# Editing a minibinder against a DUF7587 domain-containing protein

Target, a DUF7587 domain-containing protein: MAEYGYRYRYFYRVEDEHSQAVTTPGKGISAAGRAGINLGATYGNQAEELRWNLQNHLDWSSNYESPFISAYDDEDVAFSIAEGRKEKLGRQHVTVTKIDVSKVHGQVEFRELRPLAERLGIWIPDKAYHNSEREWIFLHDIPDEAVVGVVEF

Starting binder: MLVAARPSADPDYRAEFEFLRRGRLARLRVPRRAAGRFPVRFRSPASGRVLAAEMDAEELLRLLAR

Predicted structure:
């Protein structure tokens, strides 16, 4: 687990019918895309690929299938976002999935969004910025064993 | 804050909890295969205080079920 393990054990993913990444009972959470990403990349082609994928992930108008799964490190933040999707955006099927990374037996890769974007020189688009404070991104999959609850709004 | 608990009729889940947030009910469903404990807030039947704890679904069902 990363150096954040004691304080950043629980994550909360907001999902609706427009979300690219999908939570399936018994199968965990899967990103739409499978691009090979080194989340630690700092220079060269791997860093360019990471930057491009993250920029597209943050662009809500993009059709690109992101290899990332967004989640938040604060339950109240996630619930507020979910309520806003229901009430302000008119989404019909809004859930928050509770994730406990301490339950994972294998590997799960994730990074805090704002420090990552700063390192990569990415400007977070205005539409995404308000929610980005508590946002983390996960790579490819969150195993089913980490899914400990699903809240329906 | 959790206000109700019941076993789930859905085989993919083992428990359902209702909670209030800003005056609205929401439903927490615990997957059947979910292991271990999870953080919850609830009003204790014994003391009347709002408690925060890590509990498994079966413990919560025993404390809050009707």
């Amino acid at each position: 687990m990363a150096e954040y393990g004691y304080r950043y054990r629980y994550f909360y993913r907001v999902e609706d019918e427009h979300s690219q990444a999908v939570t399936t009972p018994g199968k965990g959470i899967s990103a739409a895309g499978r691009a090979g990403i080194n989340l630690g990349a700092t220079y060269g082609n791997q860093a360019e690929e990471l930057r491009w994928n993250l920029q597209n992930h943050l662009d809500w108008s993009s059709n690109y299938e992101s290899p990332f799964i967004s989640a938040y490190d604060d339950e109240d933040v996630a619930f507020s976002i979910a309520e806003g999707r229901k009430e302000k955006l008119g989404r019909q099927h809004v859930t928050v999935t509770k994730i406990d990374v301490s339950k994972v037996h294998g590997q799960v890769e994730f990074r805090e969004l704002r420090p990552l974007a700063e390192r990569l020189g990415i400007w977070i688009p205005d539409k995404a910025y308000h929610n980005s404070e508590r946002e983390w991104i996960f790579l490819h999959d969150i195993p089913d064993e980490a899914v400990v609850g699903v809240v329906e709004f | 804050m959790l206000v109700a608990a019941r076993p789930s009729a859905d085989p993919d889940y083992r428990a359902e909890f209702e909670f209030l947030r800003r005056g609205r009910l929401a439903r927490l469903r615990v997957p059947r295969r979910a292991a271990g404990r999870f953080p919850v807030r609830f009003r204790s039947p014994a003391s009347g205080r709002v408690l925060a704890a890590e509990m498994d679904a079966e413990e919560l069902l025993r404390l809050l079920a009707r």

All structures and binding effects described here were computed, not measured in a laboratory.

## Leu28Lys/Pro31Lys

Relative to the starting design, the first reference, Leu28Lys/Pro31Lys made a much poorer predicted binder. Both positions lay on the binder's third strand, where Leu28 had rested against target Gly149 and Val151, and Pro31 against target Val147 and Val148. The candidate could not be placed reliably, plausibly because charged lysines suited this nonpolar surface badly. Neither edit was kept.

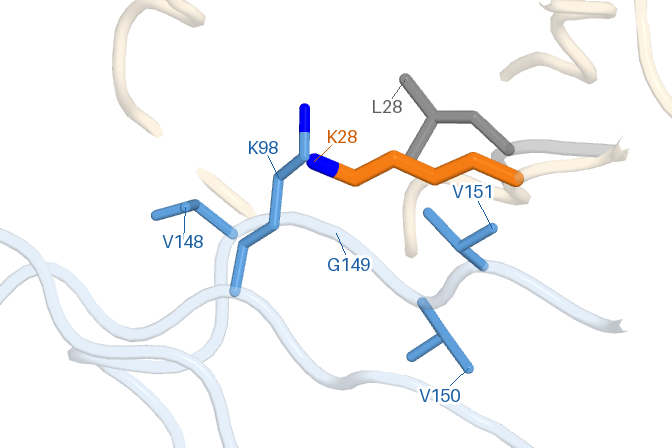
Leu28Lys, overlaid on the earlier design's pose near target Gly149 and Val151, with the old side chain gray, the new one orange and target residues blue. Here and below, any dashes link polar atoms that lie close in one sampled model; the text follows the consensus of the predictions, so the two can differ.

## Asp12His/Gly36Glu

The complex bearing Asp12His/Gly36Glu was predicted to be much tighter, and this candidate became the reference. Both loop positions had offered little contact. Now His12 and its neighbor Tyr13 packed against target Pro25, while Glu36 hydrogen-bonded to target Tyr10 and lay against Tyr10 and Val148, despite the nearby negative charge of Asp100. Binder Arg21 lost its hydrogen bond to target Ser80, and binder Pro39 left Tyr10. Either new loop contact could have driven the gain.

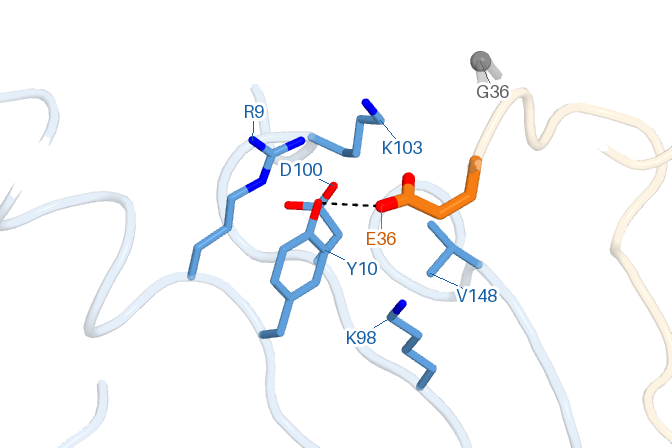
Gly36Glu near target Tyr10, Asp100 and Val148, with the old binder overlaid on the new pose.

## Ala26His/Pro45Arg/Leu51Val

With Ala26His/Pro45Arg/Leu51Val, predicted recognition of the target deteriorated. On the third strand, His26 retained alanine's contact with target Phe153 and added Val151. Binder positions 45 and 51 had no consistent contact before or after. The contacts did not explain the decline, and the reference stood.

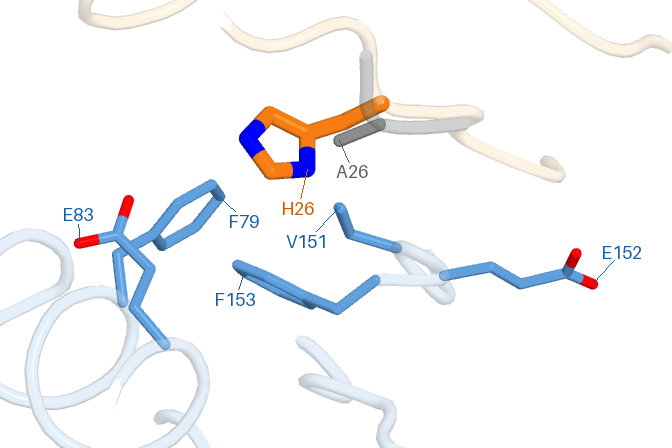
Ala26His beside target Val151 and Phe153.

## Glu36Met

Judged against the reference, Glu36Met diminished predicted binding and was dropped. Methionine still touched target Val148 but lost glutamate's packing and hydrogen bond with Tyr10. A long, nonpolar side chain apparently offered too little in return.

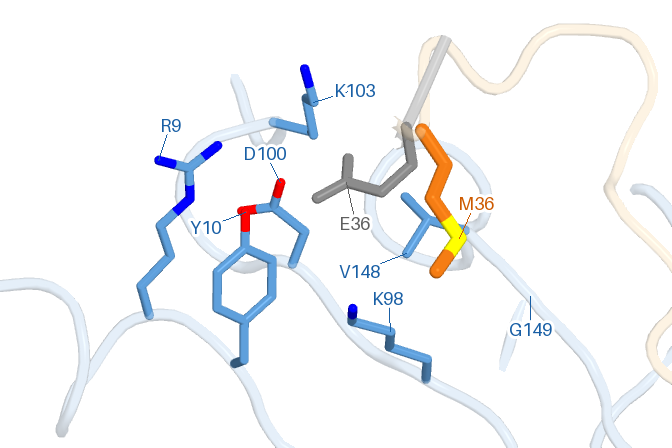
Glu36Met near target Tyr10 and Val148.

## Glu36Tyr

Modelled engagement of the target waned with Glu36Tyr, so glutamate stayed. Tyrosine kept the contact with target Val148 and exchanged Tyr10 for packing and a hydrogen bond with Lys98. Its ring may have been too bulky for this loop position, even with a new polar partner.

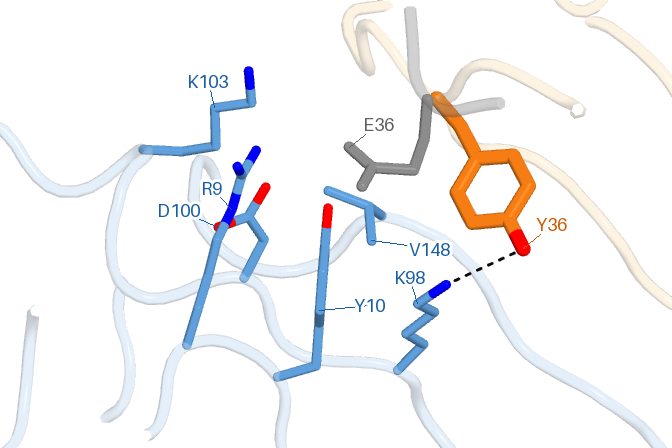
Glu36Tyr near target Tyr10, Lys98 and Val148.

## His12Trp/Arg37Asp/Ser44Thr

His12Trp/Arg37Asp/Ser44Thr made a far poorer predicted binder than the reference and was discarded. His12 had packed on target Pro25, loop residue Arg37 had grazed target Lys98, and Ser44, on the fourth strand, had lacked a steady partner. No dependable pose emerged. Tryptophan might have crowded Pro25, but the edits could not be separated.

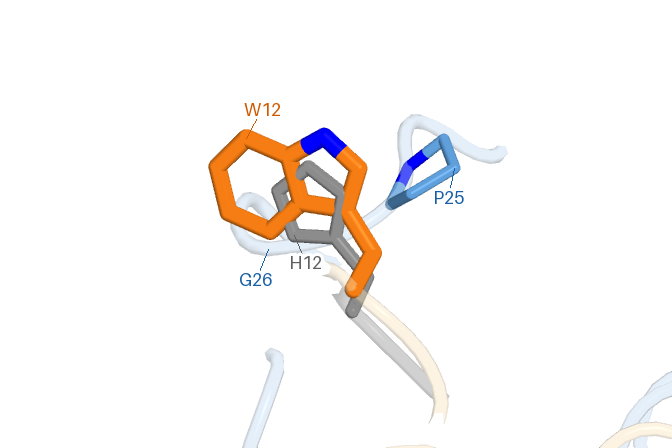
His12Trp near target Pro25 and Gly26.

## Arg24His

The complex bearing Arg24His was likely no different in predicted strength, and Arg24 was retained. On the third strand, arginine's packing and salt bridge with target Glu87 gave way to a hydrogen bond with the same residue. A polar partner seemed sufficient here.

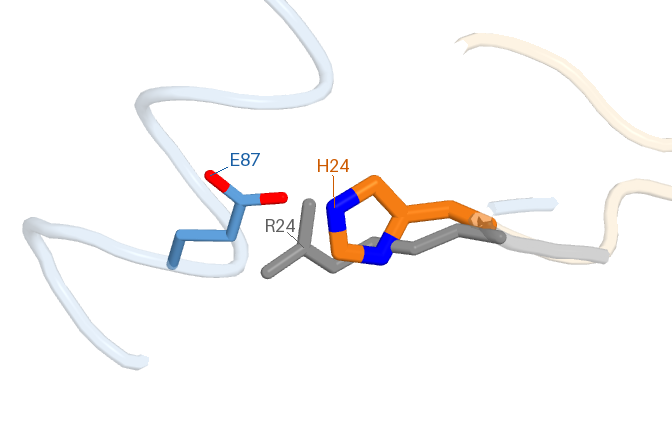
Arg24His beside target Glu87.

## Ala26His/Val30Ile/Arg33His

Under Ala26His/Val30Ile/Arg33His, predicted recognition continued essentially unaltered, as did the reference. His26 again added target Val151, and Ile30, like valine, only brushed Val148. In the following loop, His33 traded arginine's salt bridge with target Asp144 for hydrogen bonds to the backbone of Asp144 and Val147, plus packing on Asp144 and Glu145. Elsewhere, binder His12 reached target Gly26, while binder Arg29 and Glu36 lost packing on Glu152 and Tyr10, respectively. Gains and losses may have cancelled.

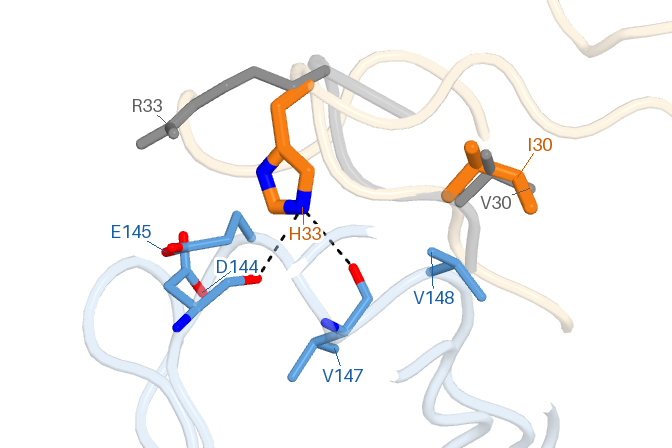
Arg33His and Val30Ile near target Asp144, Glu145, Val147 and Val148.

## Tyr13Arg

Against the reference, Tyr13Arg sharply diminished predicted binding and was rejected. The loop tyrosine had packed on target Pro25; with arginine, no trustworthy pose was found. Aromatic rings stack well against proline, and a flexible, charged side chain was probably a poor substitute.

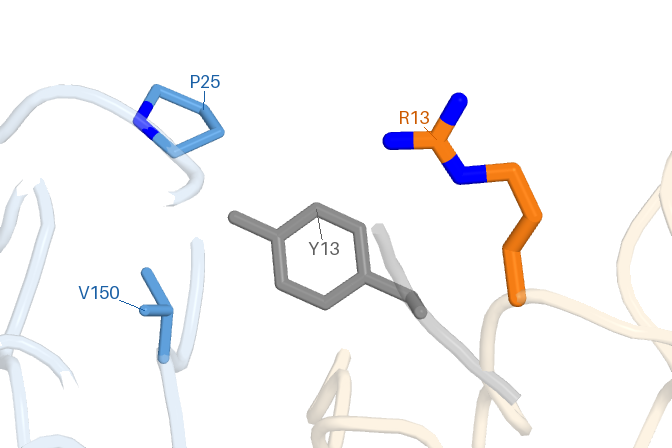
Tyr13Arg near target Pro25 and Val150.

## Pro7Arg/Arg33His/Ala35Asp

Predicted engagement intensified with Pro7Arg/Arg33His/Ala35Asp, which became the reference. His33 again replaced the salt bridge to target Asp144 with packing and backbone hydrogen bonds. In the same loop, Asp35 formed a salt bridge with target Lys103, where alanine had lacked a partner. Position 7, on the first strand, remained without steady contact. Binder Glu36 left target Tyr10 and paired with Arg9, and binder Arg29 lost packing on Glu152. Since His33 had also appeared in a neutral candidate, Asp35 was a plausible contributor, though it was not isolated.

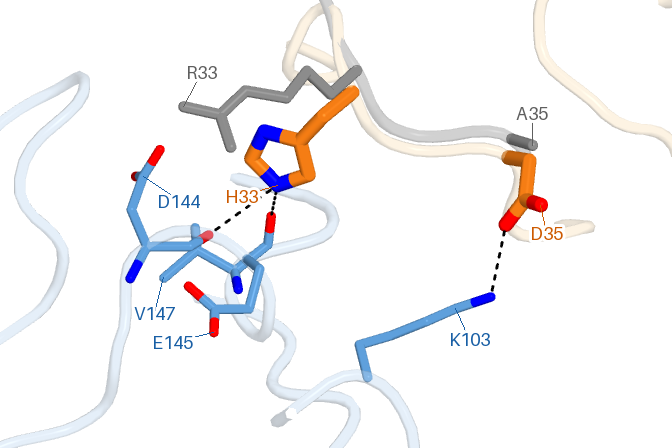
Arg33His and Ala35Asp near target Lys103, Asp144, Glu145 and Val147.

## His12Asp/His33Asn/Arg37Glu

Relative to the reference, His12Asp/His33Asn/Arg37Glu made a poorer predicted binder and was set aside. Asp12 still touched target Pro25, and position 37 still skimmed Lys98, but Asn33 held none of histidine's contacts around Asp144. That loss may have outweighed the contacts regained by binder Arg22, Arg29 and Glu36 with target Ser80, Glu152 and Tyr10, respectively.

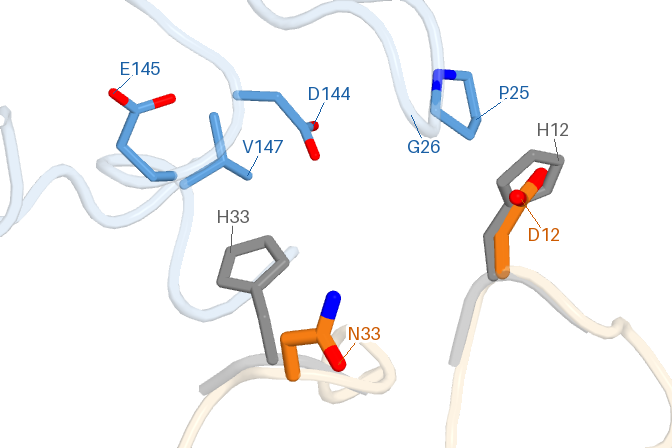
His33Asn and His12Asp, with target Pro25, Gly26, Asp144, Glu145 and Val147.

## His12Val/Glu36Trp

The complex bearing His12Val/Glu36Trp was predicted to be looser, leaving the reference in place. Val12 kept target Pro25 and added Gly26. Trp36 lay against target Lys98 and Gly149, giving up glutamate's salt bridge with Arg9 and its packing on Asp100 and Val148. This echoed the bulky Tyr36, although Val12 could have shared responsibility.

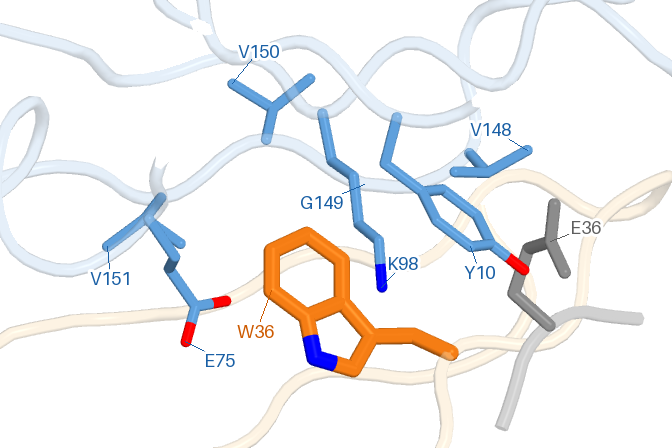
Glu36Trp near target Lys98, Val148 and Gly149.

## Pro45Arg/Leu60Met

With Pro45Arg/Leu60Met, predicted recognition improved, and both edits entered the reference. Neither loop position 45 nor helix position 60 touched the target steadily, before or after. Binder Glu36 regained packing on target Tyr10, but the contacts otherwise left the gain unexplained.

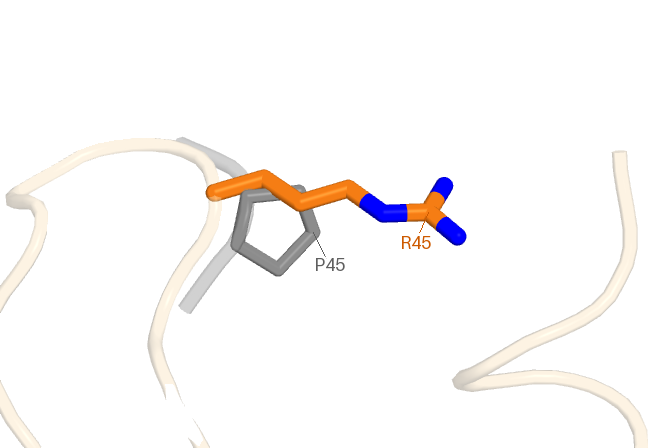
Pro45Arg, with no target residue close enough to be drawn.

## Glu36Thr

Judged against the reference, Glu36Thr conferred improved predicted binding and was carried forward. Threonine kept only the packing on target Val148, surrendering Tyr10, Asp100 and the salt bridges that glutamate now made with Arg9 and Lys103. It also removed a negative charge from beside Asp100. That relief alone seemed insufficient, because uncharged methionine and tyrosine had fared worse than glutamate in an earlier reference. Threonine's compactness probably mattered too.

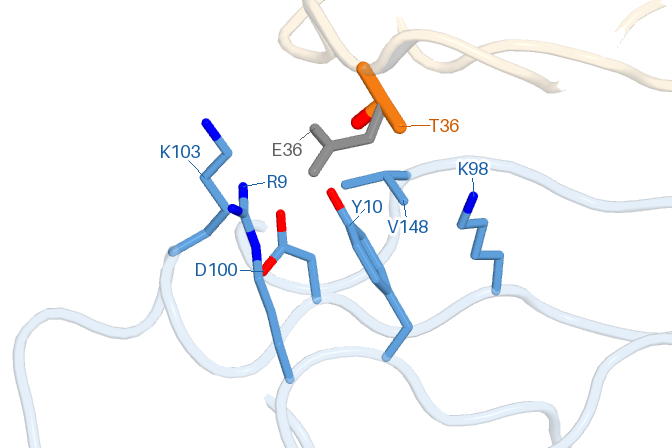
Glu36Thr near target Arg9, Asp100, Lys103 and Val148.

## Arg21Lys/Asp35Met

Computed engagement waned with Arg21Lys/Asp35Met, and neither edit was kept. On the second strand, Arg21 had formed salt bridges with target Asp76 and Glu83 and packed on Phe79 and Glu83; lysine scarcely reached them, perhaps for lack of arginine's broad charged tip. Met35 lost the salt bridge to target Lys103, and binder Arg22 lost its hydrogen bond to Ser80. Either edit could have been costly.

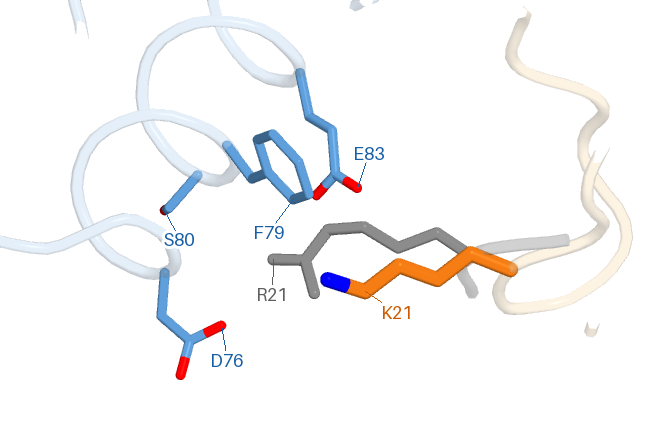
Arg21Lys near target Asp76, Phe79, Ser80 and Glu83.

## His33Met

His33Met made a poorer predicted binder than the reference and was not adopted. Methionine lost histidine's packing and its hydrogen bonds to the backbone of target Asp144 and Val147. As this edit stood alone, it supported a role for histidine's polar ring, which asparagine had also failed to reproduce.

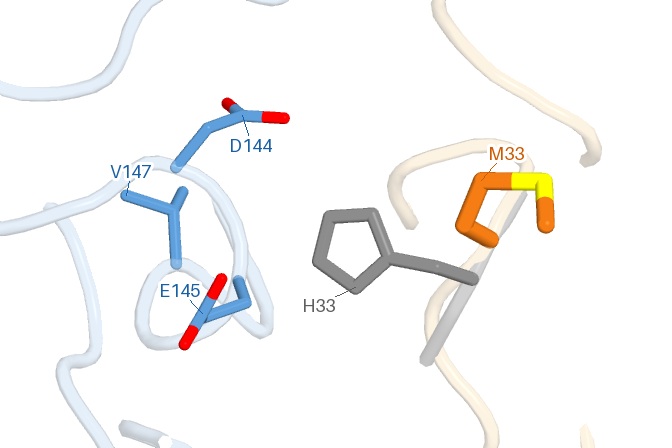
His33Met near target Asp144, Glu145 and Val147.

## What the predictions favor

The best design carried Pro7Arg/Asp12His/Arg33His/Ala35Asp/Gly36Thr/Pro45Arg/Leu60Met. It was predicted to bind far better than the start, with a confidently modelled interface.

Final binder: MLVAARRSADPHYRAEFEFLRRGRLARLRVPRHADTRFPVRFRSRASGRVLAAEMDAEEMLRLLAR

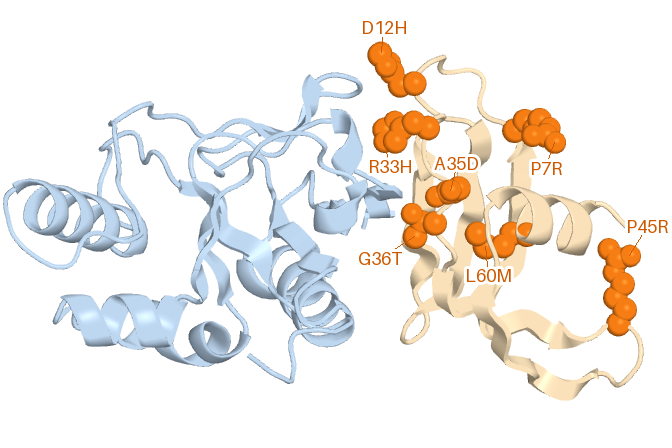
The final complex, with the target pale blue, the binder pale orange and side chains that differ from the start as orange spheres.

The predictions favored a binder strand running alongside the target's last strand. Binder Arg27 and Arg29 paired through their backbones with target Glu152 and Val150, and both formed salt bridges with Glu152. Nonpolar binder Phe19, Ala26, Leu28 and Pro31 covered the surface from target Val147 to Phe153.

The target's acidic helix was matched by binder Arg21 against Asp76 and Glu83, Arg22 against Ser80 and Glu83, and either arginine or histidine at 24 against Glu87.

In the binder's loops, the models favored aromatic Tyr13, accompanied by His12, on target Pro25; histidine at 33 for the backbone of Asp144 and Val147; aspartate at 35 facing Lys103; and compact, uncharged threonine at 36 on Val148.

They disfavored arginine at 13, methionine at 33, and methionine or large rings at 36. Lysines at 28 and 31, lysine at 21, and tryptophan at 12 also looked worth avoiding, though these were tried only in combined edits.